# Reading Substitutions in a Minibinder for 8-oxo-dGTP Diphosphatase

The target is 8-oxo-dGTP diphosphatase from Bacillales, an enzyme that breaks down an oxidized nucleotide before it can enter DNA. The site of interest spans strands, helices and loops, and mixes many glutamates with a few basic and hydrophobic side chains.

Target sequence: MKRVDVAYVLLLDEQGKNVLMVKNKGEGPSYYTLPGGAVEKGETLEEAAIREVKEETGLEVQIDGIFTVSEAFFKERGHHAIFFTFNGKIIGGEITISFPEEIEEITWMNAQAAEKYIHLSSGFEGLIKSKTTVPYILRKAGRPESY

The binder is a three-helix miniprotein of 72 residues.

Starting sequence: MPRMSRSEKFRRARERVERFRAAVRANAPYDEVRSAFLDAMKFYAEQSGPKGDGYLDDLFRRFVRRKERAAQ

Co-folded model of the target and the binder:
């Protein structure tokens, strides 16, 4: 089973009530997700999150910690996925669909509606309202040069 | 050497998916449908990763179950 890492970004509107969602042209019928995608070789999770949001939505974002971590098994293709959903903030850009072969729609969706498309076992709306976050830390590799 | 654009890659992948779906709808022989499934899966296993929705996997599994029941 191949492990793949996925970076998503939770983007809320000014009122903190609506979530930016992407309608993907999937393998068959279209389906909604948060903006994001697979981490590429050589990328950090943060770099992948920012790149995917820019590619899919045209928006420039800054991340601010982890909202959730989840996982799924895609057994027929042999993938074991870990999903890292970041809290994010829009810092620039305008909503634009640059890849209409992949992205059908970009829309703001209230948390209750968005929950139907996001596979969480506990209340998505409640997690948003609590504003719970876990620090994301990119550690510097290697040993200290001196003790 | 020759590179396809991202849009061209996805367009061709969808052609493979449509061939697979058509074979399923026609209730084609198992080997024909399996070949079309693997051809479509080749692209998505390399490109989509987990953002792939598992549609191809589920459709093929349902086809296999249908063939098995018909053989009872």
């Amino acid at each position: 089973m191949k492990r793949v890492d996925v970076a998503y970004v939770l983007l809320l509107d000014e009122q903190g009530k609506n979530v930016l969602m992407v309608k993907n042209k999937g393998e068959g019928p279209s389906y909604y997700t948060l903006p994001g995608g697979a981490v590429e070789k050589g990328e950090t999770l943060e770099e992948a999150a920012i790149r995917e949001v820019k590619e899919e939505t045209g928006l420039e974002v800054q991340i601010d910690g982890i909202f959730t971590v989840s996982e799924a098994f895609f057994k027929e293709r042999g993938h074991h996925a870990i999903f890292f959903t970041f809290n994010g903030k829009i810092i620039g850009g305008e909503i634009t669909i640059s890849f209409p072969e992949e992205i059908e729609e970009i829309t703001w969706m209230n948390a209750q509606a968005a929950e139907k498309y996001i596979h969480l076992s506990s209340g998505f709306e409640g997690l948003i309202k609590s504003k719970t976050t876990v620090p994301y830390i990119l550690r510097k590799a290697g040993r200290p040069e001196s003790y | 050497m020759p590179r396809m654009s991202r849009s061209e890659k996805f367009r061709r992948a969808r052609e493979r998916v449509e061939r697979f779906r058509a074979a399923v709808r026609a209730n084609a022989p198992y080997d024909e449908v399996r070949s079309a499934f693997l051809d479509a899966m080749k692209f998505y296993a390399e490109q989509s990763g987990p953002k792939g929705d598992g549609y191809l996997d589920d459709l093929f599994r349902r086809f296999v179950r249908r063939k098995e029941r018909a053989a009872q």

Every structure and binding effect described here is predicted by computation, not measured. Each trial makes substitutions in the parent, meaning the best design so far, and is judged against it.

## Trial 1

Problem: What happens when the binder changes glycine 54 to glutamate, in the loop before helix 3, and aspartate 57 to arginine, within that helix?

Solution: The predicted effect is negative. In the parent, Gly54 only grazes target Glu27 and Arg77, while Asp57 forms a salt bridge with Arg77. The variant cannot be placed reliably, but charge repulsion is plausible: it could set a glutamate beside target Glu27 and an arginine beside Arg77.

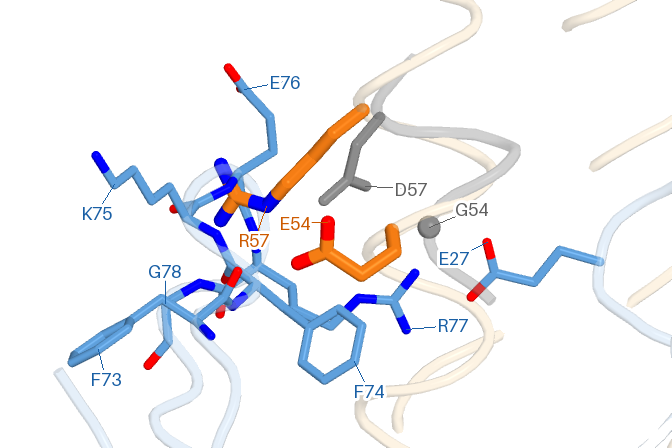
Glycine 54 to glutamate and aspartate 57 to arginine, overlaid on the parent's pose near target Glu27 and Arg77, with old side chains gray, new ones orange and target residues blue. These views use one predicted model apiece and draw its polar contacts as dashes; only those that persist from model to model count as bonds in the text.

## Trial 2

Problem: How does aspartate 57 to threonine fare as a single substitution?

Solution: It probably scores below the parent. Besides its salt bridge, binder Asp57 hydrogen-bonds to the backbone of target Arg77 and rests against Glu76. Threonine's contacts are uncertain, but a neutral side chain cannot keep the charge pairing, which may be the cost.

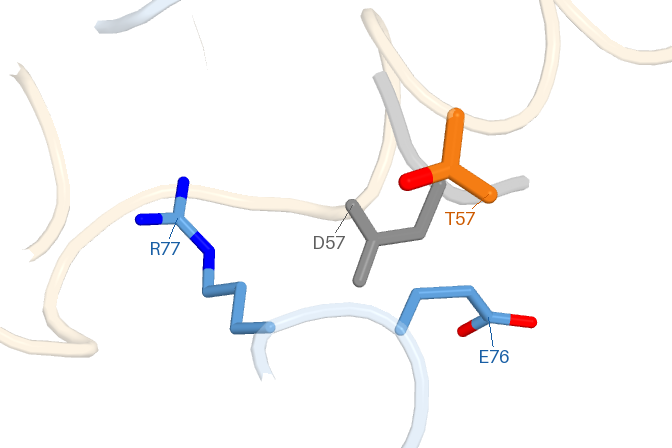
Aspartate 57 to threonine, with target Glu76 and Arg77.

## Trial 3

Problem: In the loop between binder helices 2 and 3, what does proline 50 to isoleucine do?

Solution: It is predicted to impair binding. The parent's Pro50 lies against target Val4 and Phe74, and no dependable pose emerges for the variant. Isoleucine is also hydrophobic, so proline's compact shape or its restraint on the backbone may matter.

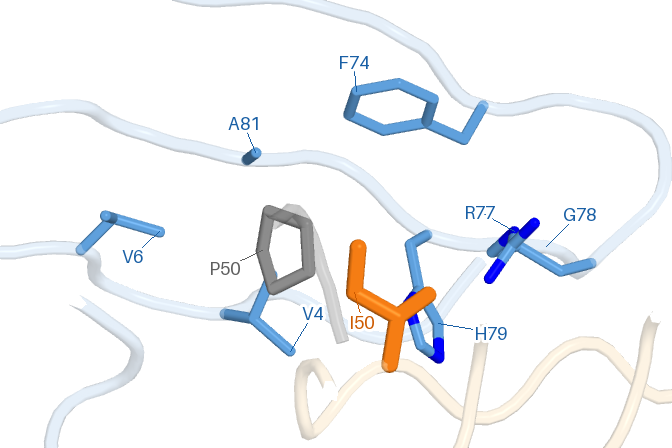
Proline 50 to isoleucine, overlaid on the parent's pose near target Val4, Val6 and Phe74.

## Trial 4

Problem: What follows from changing arginine 14 to threonine in binder helix 1?

Solution: The variant scores below the parent. Binder Arg14 hydrogen-bonds to the backbone of target Lys25 and Glu101 and leans on Lys25. Threonine is probably too short to span that gap, though its placement is unresolved.

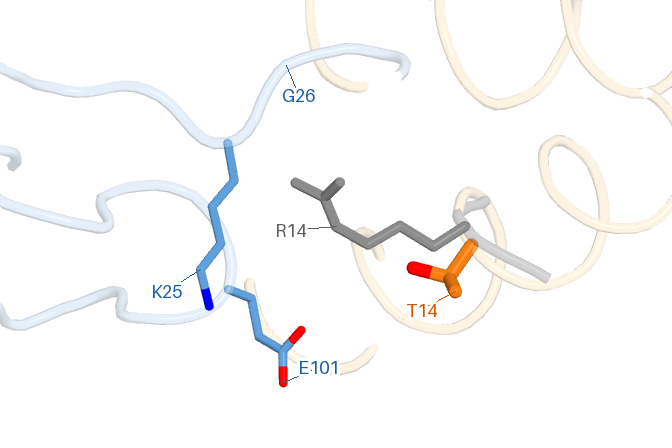
Arginine 14 to threonine, overlaid on the parent's pose near target Lys25 and Glu101.

## Trial 5

Problem: How does the binder respond to proline 50 to valine?

Solution: The predicted effect is negative. Valine is close to proline in size, yet its fit against target Val4 and Phe74 cannot be established. This suggests that a small hydrophobic side chain is no replacement for the ring.

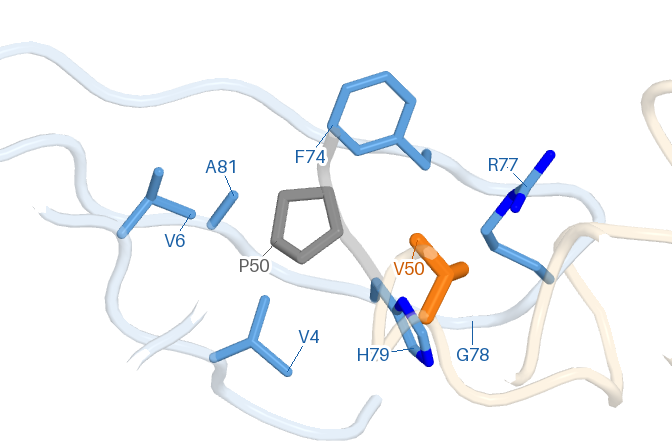
Proline 50 to valine, overlaid on the parent's pose near target Val4 and Phe74.

## Trial 6

Problem: In binder helix 3, what comes of pairing tyrosine 55 to glutamine with aspartate 57 to tyrosine?

Solution: The pair is predicted to impair binding. The parent's Tyr55 lies along target Glu27, Gly28 and Pro29. The variant, whose pose is uncertain, gives up both that ring and the charge that pairs with target Arg77. Either loss could be responsible.

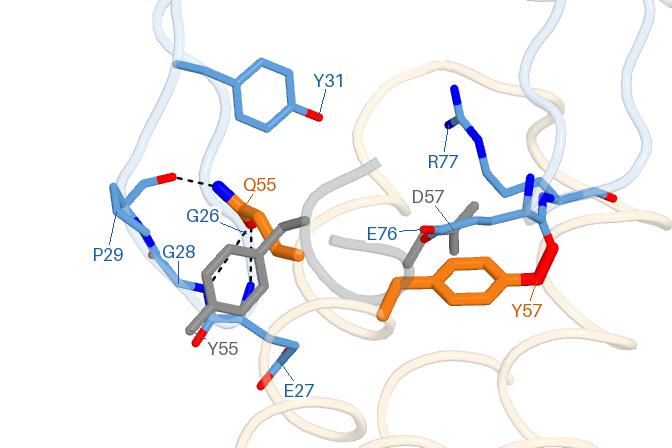
Tyrosine 55 to glutamine and aspartate 57 to tyrosine, with target Glu27, Pro29 and Arg77.

## Trial 7

Problem: What is the effect of arginine 6 to valine with phenylalanine 10 to tyrosine, both in binder helix 1?

Solution: Together they score below the parent. Binder Arg6 touches target Phe99 and forms a salt bridge with Glu102, which binder Phe10 also contacts. No trustworthy pose shows the replacements. Valine removes a positive charge from an acidic region, a likely cost, but tyrosine's added hydroxyl may contribute too.

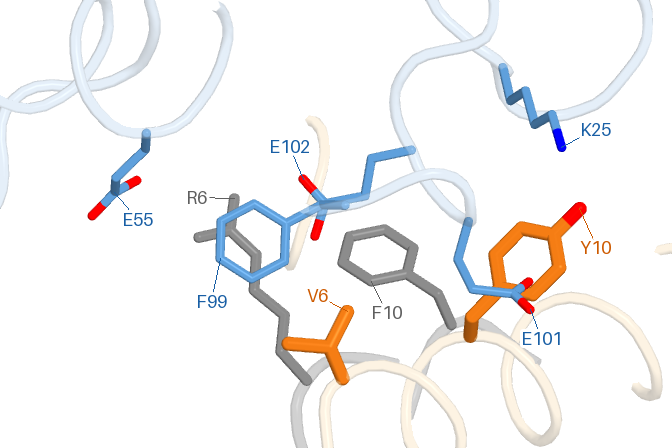
Arginine 6 to valine and phenylalanine 10 to tyrosine, overlaid on the parent's pose near target Phe99 and Glu102.

## Trial 8

Problem: What does a charge reversal, aspartate 53 to arginine, do in the loop before binder helix 3?

Solution: Its predicted effect is negative. Binder Asp53 rests on target Tyr31, close to the like charge of Glu27, so arginine looks attractive on paper. The variant finds no convincing pose, however. Perhaps the longer side chain fits this loop poorly, whatever its charge offers.

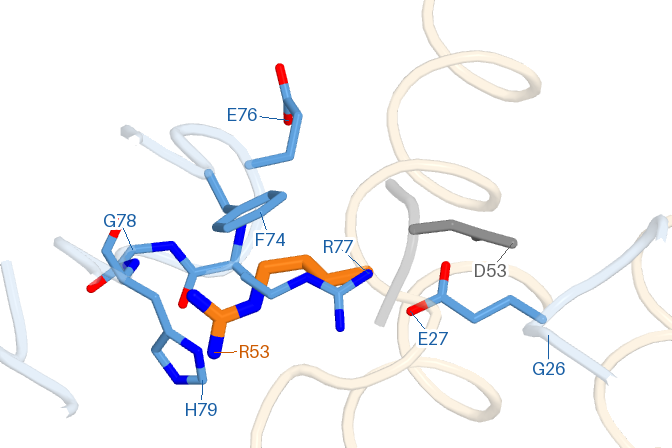
Aspartate 53 to arginine, overlaid on the parent's pose near target Glu27 and Arg77.

## Trial 9

Problem: How do serine 5 to threonine, near the binder's N-terminus, and proline 50 to aspartate fare together?

Solution: They are predicted to impair binding. Binder Ser5 has no lasting target contact, and the variant's contacts are unknown. Suspicion falls on placing a charge by hydrophobic target Val4 and Phe74, although this trial cannot separate the substitutions.

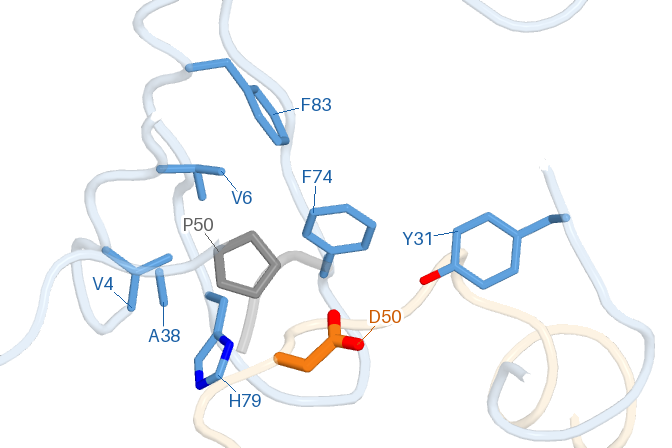
Proline 50 to aspartate, overlaid on the parent's pose near target Val4, Val6 and Phe74.

## Trial 10

Problem: Where binder helix 3 begins, what results from glycine 54 to alanine plus tyrosine 55 to phenylalanine?

Solution: This design scores below the parent. Binder Tyr55 meets the target loop around Glu27 through packing and a backbone hydrogen bond, both of which phenylalanine could in principle keep. With no clear pose, alanine's restriction of the turn and the missing hydroxyl both remain possible causes.

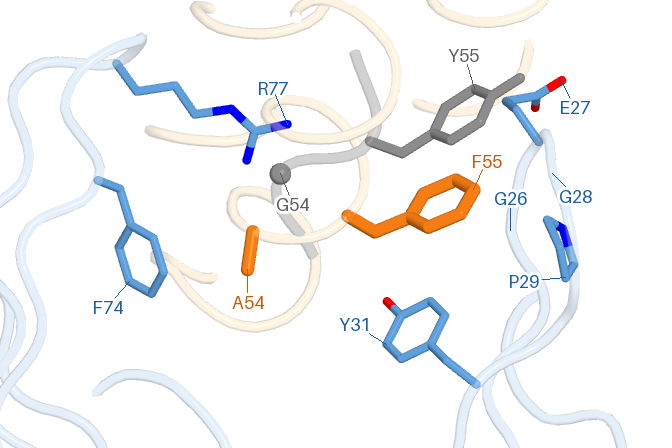
Glycine 54 to alanine and tyrosine 55 to phenylalanine, with target Glu27, Gly28 and Pro29.

## Trial 11

Problem: What does arginine 14 to lysine do in binder helix 1?

Solution: The predicted effect is negative. Lysine keeps the charge but lacks arginine's branched array of hydrogen-bond donors. It may therefore fail to link the backbones of target Lys25 and Glu101, though the modelled complex is too uncertain to confirm this.

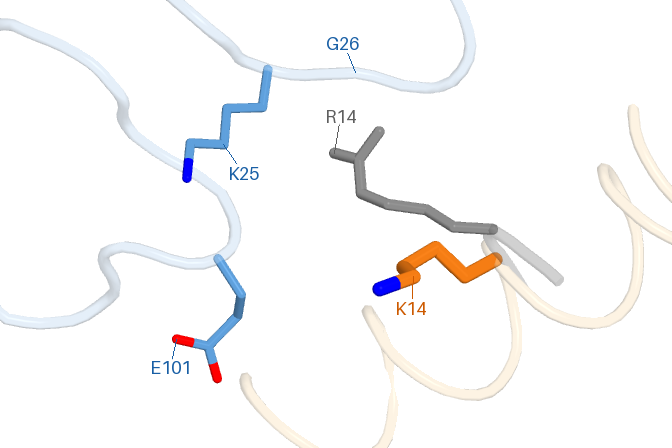
Arginine 14 to lysine, with target Lys25, Gly26 and Glu101.

## Trial 12

Problem: Back in the binder's loop, how does proline 50 to histidine compare?

Solution: It scores below the parent, with no settled pose. A larger, more polar ring may suit target Val4 and Phe74 poorly. Like isoleucine, valine and aspartate, histidine also removes proline's backbone constraint, a possible common explanation.

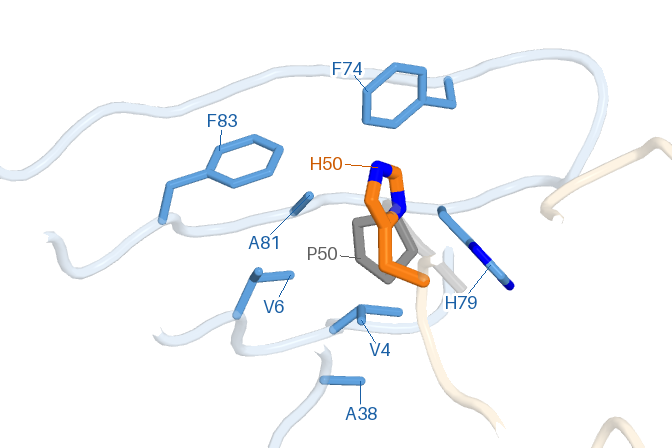
Proline 50 to histidine, with target Val4, Phe74 and His79.

## Trial 13

Problem: What happens with arginine 11 to glycine in binder helix 1?

Solution: The predicted effect is probably negative. Contacts do not explain it, since binder Arg11 has no consistent target partner and the variant's placement is doubtful. Glycine may destabilize the helix that carries Arg6, Phe10 and Arg14.

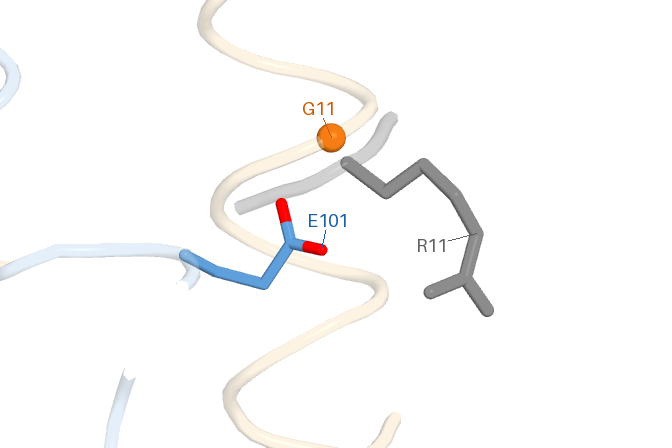
Arginine 11 to glycine, with target Glu101.

## Trial 14

Problem: What does a charge reversal, lysine 42 to aspartate, do in binder helix 2?

Solution: The variant scores far above the parent and takes its place. Binder Lys42 has no regular partner, whereas Asp42 hydrogen-bonds to target His79. With target Lys2 and Arg77 nearby, an acid plausibly suits this patch better than another positive charge.

The binder also shifts on the target. Its Arg6 gains a salt bridge with target Glu52 and packing against Glu55, while approaching the like charge of Arg51. Binder Tyr44 leaves target Glu27, and binder Lys51 loses its hydrogen bond to target Asn24 and its packing against Gly36. The gain may thus reflect the whole rearrangement.

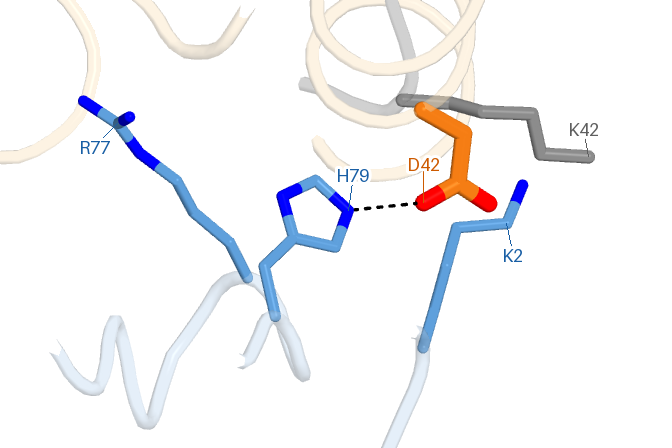
Lysine 42 to aspartate, with the old binder overlaid on the new pose near target Lys2, Arg77 and His79.

## Trial 15

Problem: With Asp42 in place, what comes of glutamate 46 to aspartate and serine 48 to leucine, further along binder helix 2?

Solution: The pair is predicted to improve binding, and both are carried forward. Binder Asp46 keeps the salt bridge to target Lys2, without glutamate's packing there. Leu48, like the serine, only brushes target Gly37 and Ala38, but also just reaches Glu52 and Glu102.

Elsewhere, binder Asp53 gains a hydrogen bond to the backbone of target Glu27 as binder Arg21 loses its own. Packing also lapses between binder Val17 and target Glu27, and between binder Arg6 and target Glu56. These mixed changes offer no clear cause, and neither substitution can take the credit alone.

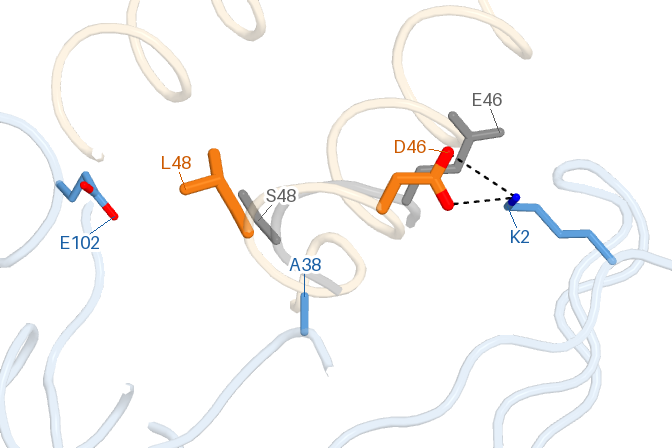
Glutamate 46 to aspartate and serine 48 to leucine, with target Lys2, Ala38 and Glu102.

## Trial 16

Problem: How does this parent respond to lysine 51 to aspartate, in the loop after helix 2?

Solution: The predicted effect is negative, so the lysine stays. Binder Asp51 retains the backbone hydrogen bond to target Arg77 and adds a hydrogen bond to Tyr31, while binder Val17, Arg21 and Tyr44 gain contacts with target Glu27. However, binder Arg14 loses its salt bridge to Glu27, and binder Asp53 loses its hydrogen bonds with target Glu27 and Arg77. Those losses appear to outweigh the gains.

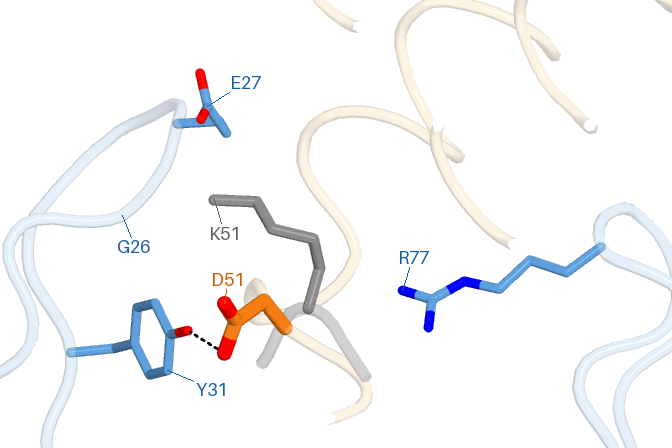
Lysine 51 to aspartate, with target Glu27, Tyr31 and Arg77.

## Trial 17

Problem: What does arginine 14 to lysine do in the current parent?

Solution: Predicted binding is essentially unchanged, and the parent is kept. In the shifted pose, either side chain forms a salt bridge with target Glu27. Binder Val17 also gains packing there, and binder Lys9 is no longer close to target Arg51. Positive charge now seems sufficient at position 14, unlike in Trial 11, where the parent's arginine bonds to the target backbone.

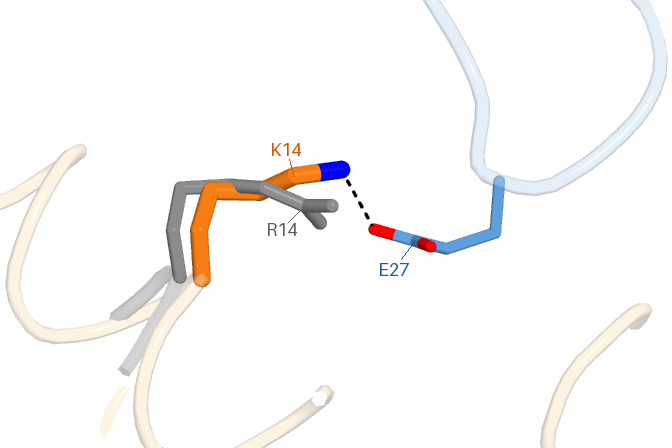
Arginine 14 to lysine, with target Glu27.

## Trial 18

Problem: How does valine 17 to leucine fare in binder helix 1?

Solution: It scores about level with the parent and is not adopted. Valine only skims target Glu27, while leucine settles against it, and binder Phe60 gains contact with target Glu76. Extra hydrophobic contact with these charged residues may simply be worth little.

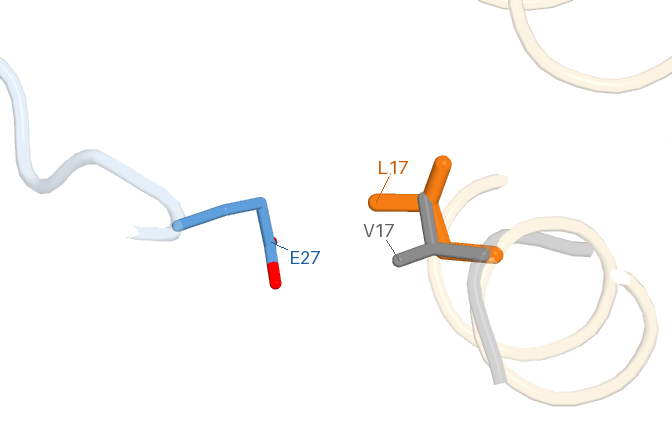
Valine 17 to leucine, with target Glu27.

## What the predictions favor

The best design comes from Trial 15 and scores far above the start, with a confidently predicted interface. It carries lysine 42 to aspartate, glutamate 46 to aspartate and serine 48 to leucine.

Final sequence: MPRMSRSEKFRRARERVERFRAAVRANAPYDEVRSAFLDAMDFYADQLGPKGDGYLDDLFRRFVRRKERAAQ

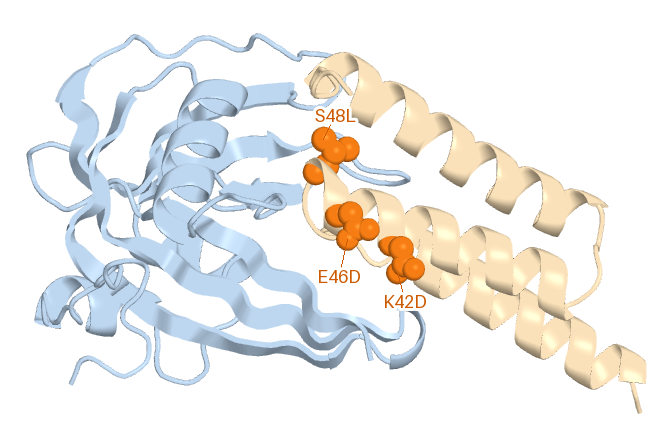
The whole final complex, with the target pale blue, the binder pale orange and side chains that differ from the start as orange spheres.

The predictions favor charges matched to each patch of the target. Binder helix 1 supplies positive side chains: Arg6 for target Glu52, Glu55, Glu56 and Glu102, Lys9 for target Glu40, and Arg21 with either arginine or lysine at 14 for target Glu27. Helix 2 supplies acids, above all Asp42 by target His79, along with Asp46 by target Lys2. In helix 3, Asp57 pairs with target Arg77 and Arg61 with target Glu76.

Shape appears to matter alongside charge. Binder Phe37, Leu38 and Met41 lie against target Arg77, binder Pro50 sits on target Val4 and Val6, and binder Tyr55 covers target Glu27 and Gly28. The binder loop from Lys51 to Asp53 adds hydrogen bonds to target Glu27, Tyr31 and Arg77.

In the binder, the predictions argue against lysine at 42 and aspartate at 51, and show no clear reward for leucine at 17. On evidence from the starting pose only, they also disfavor replacing Pro50, putting arginine at 53 or threonine at 14, and probably removing the acid at 57 or placing glycine at 11.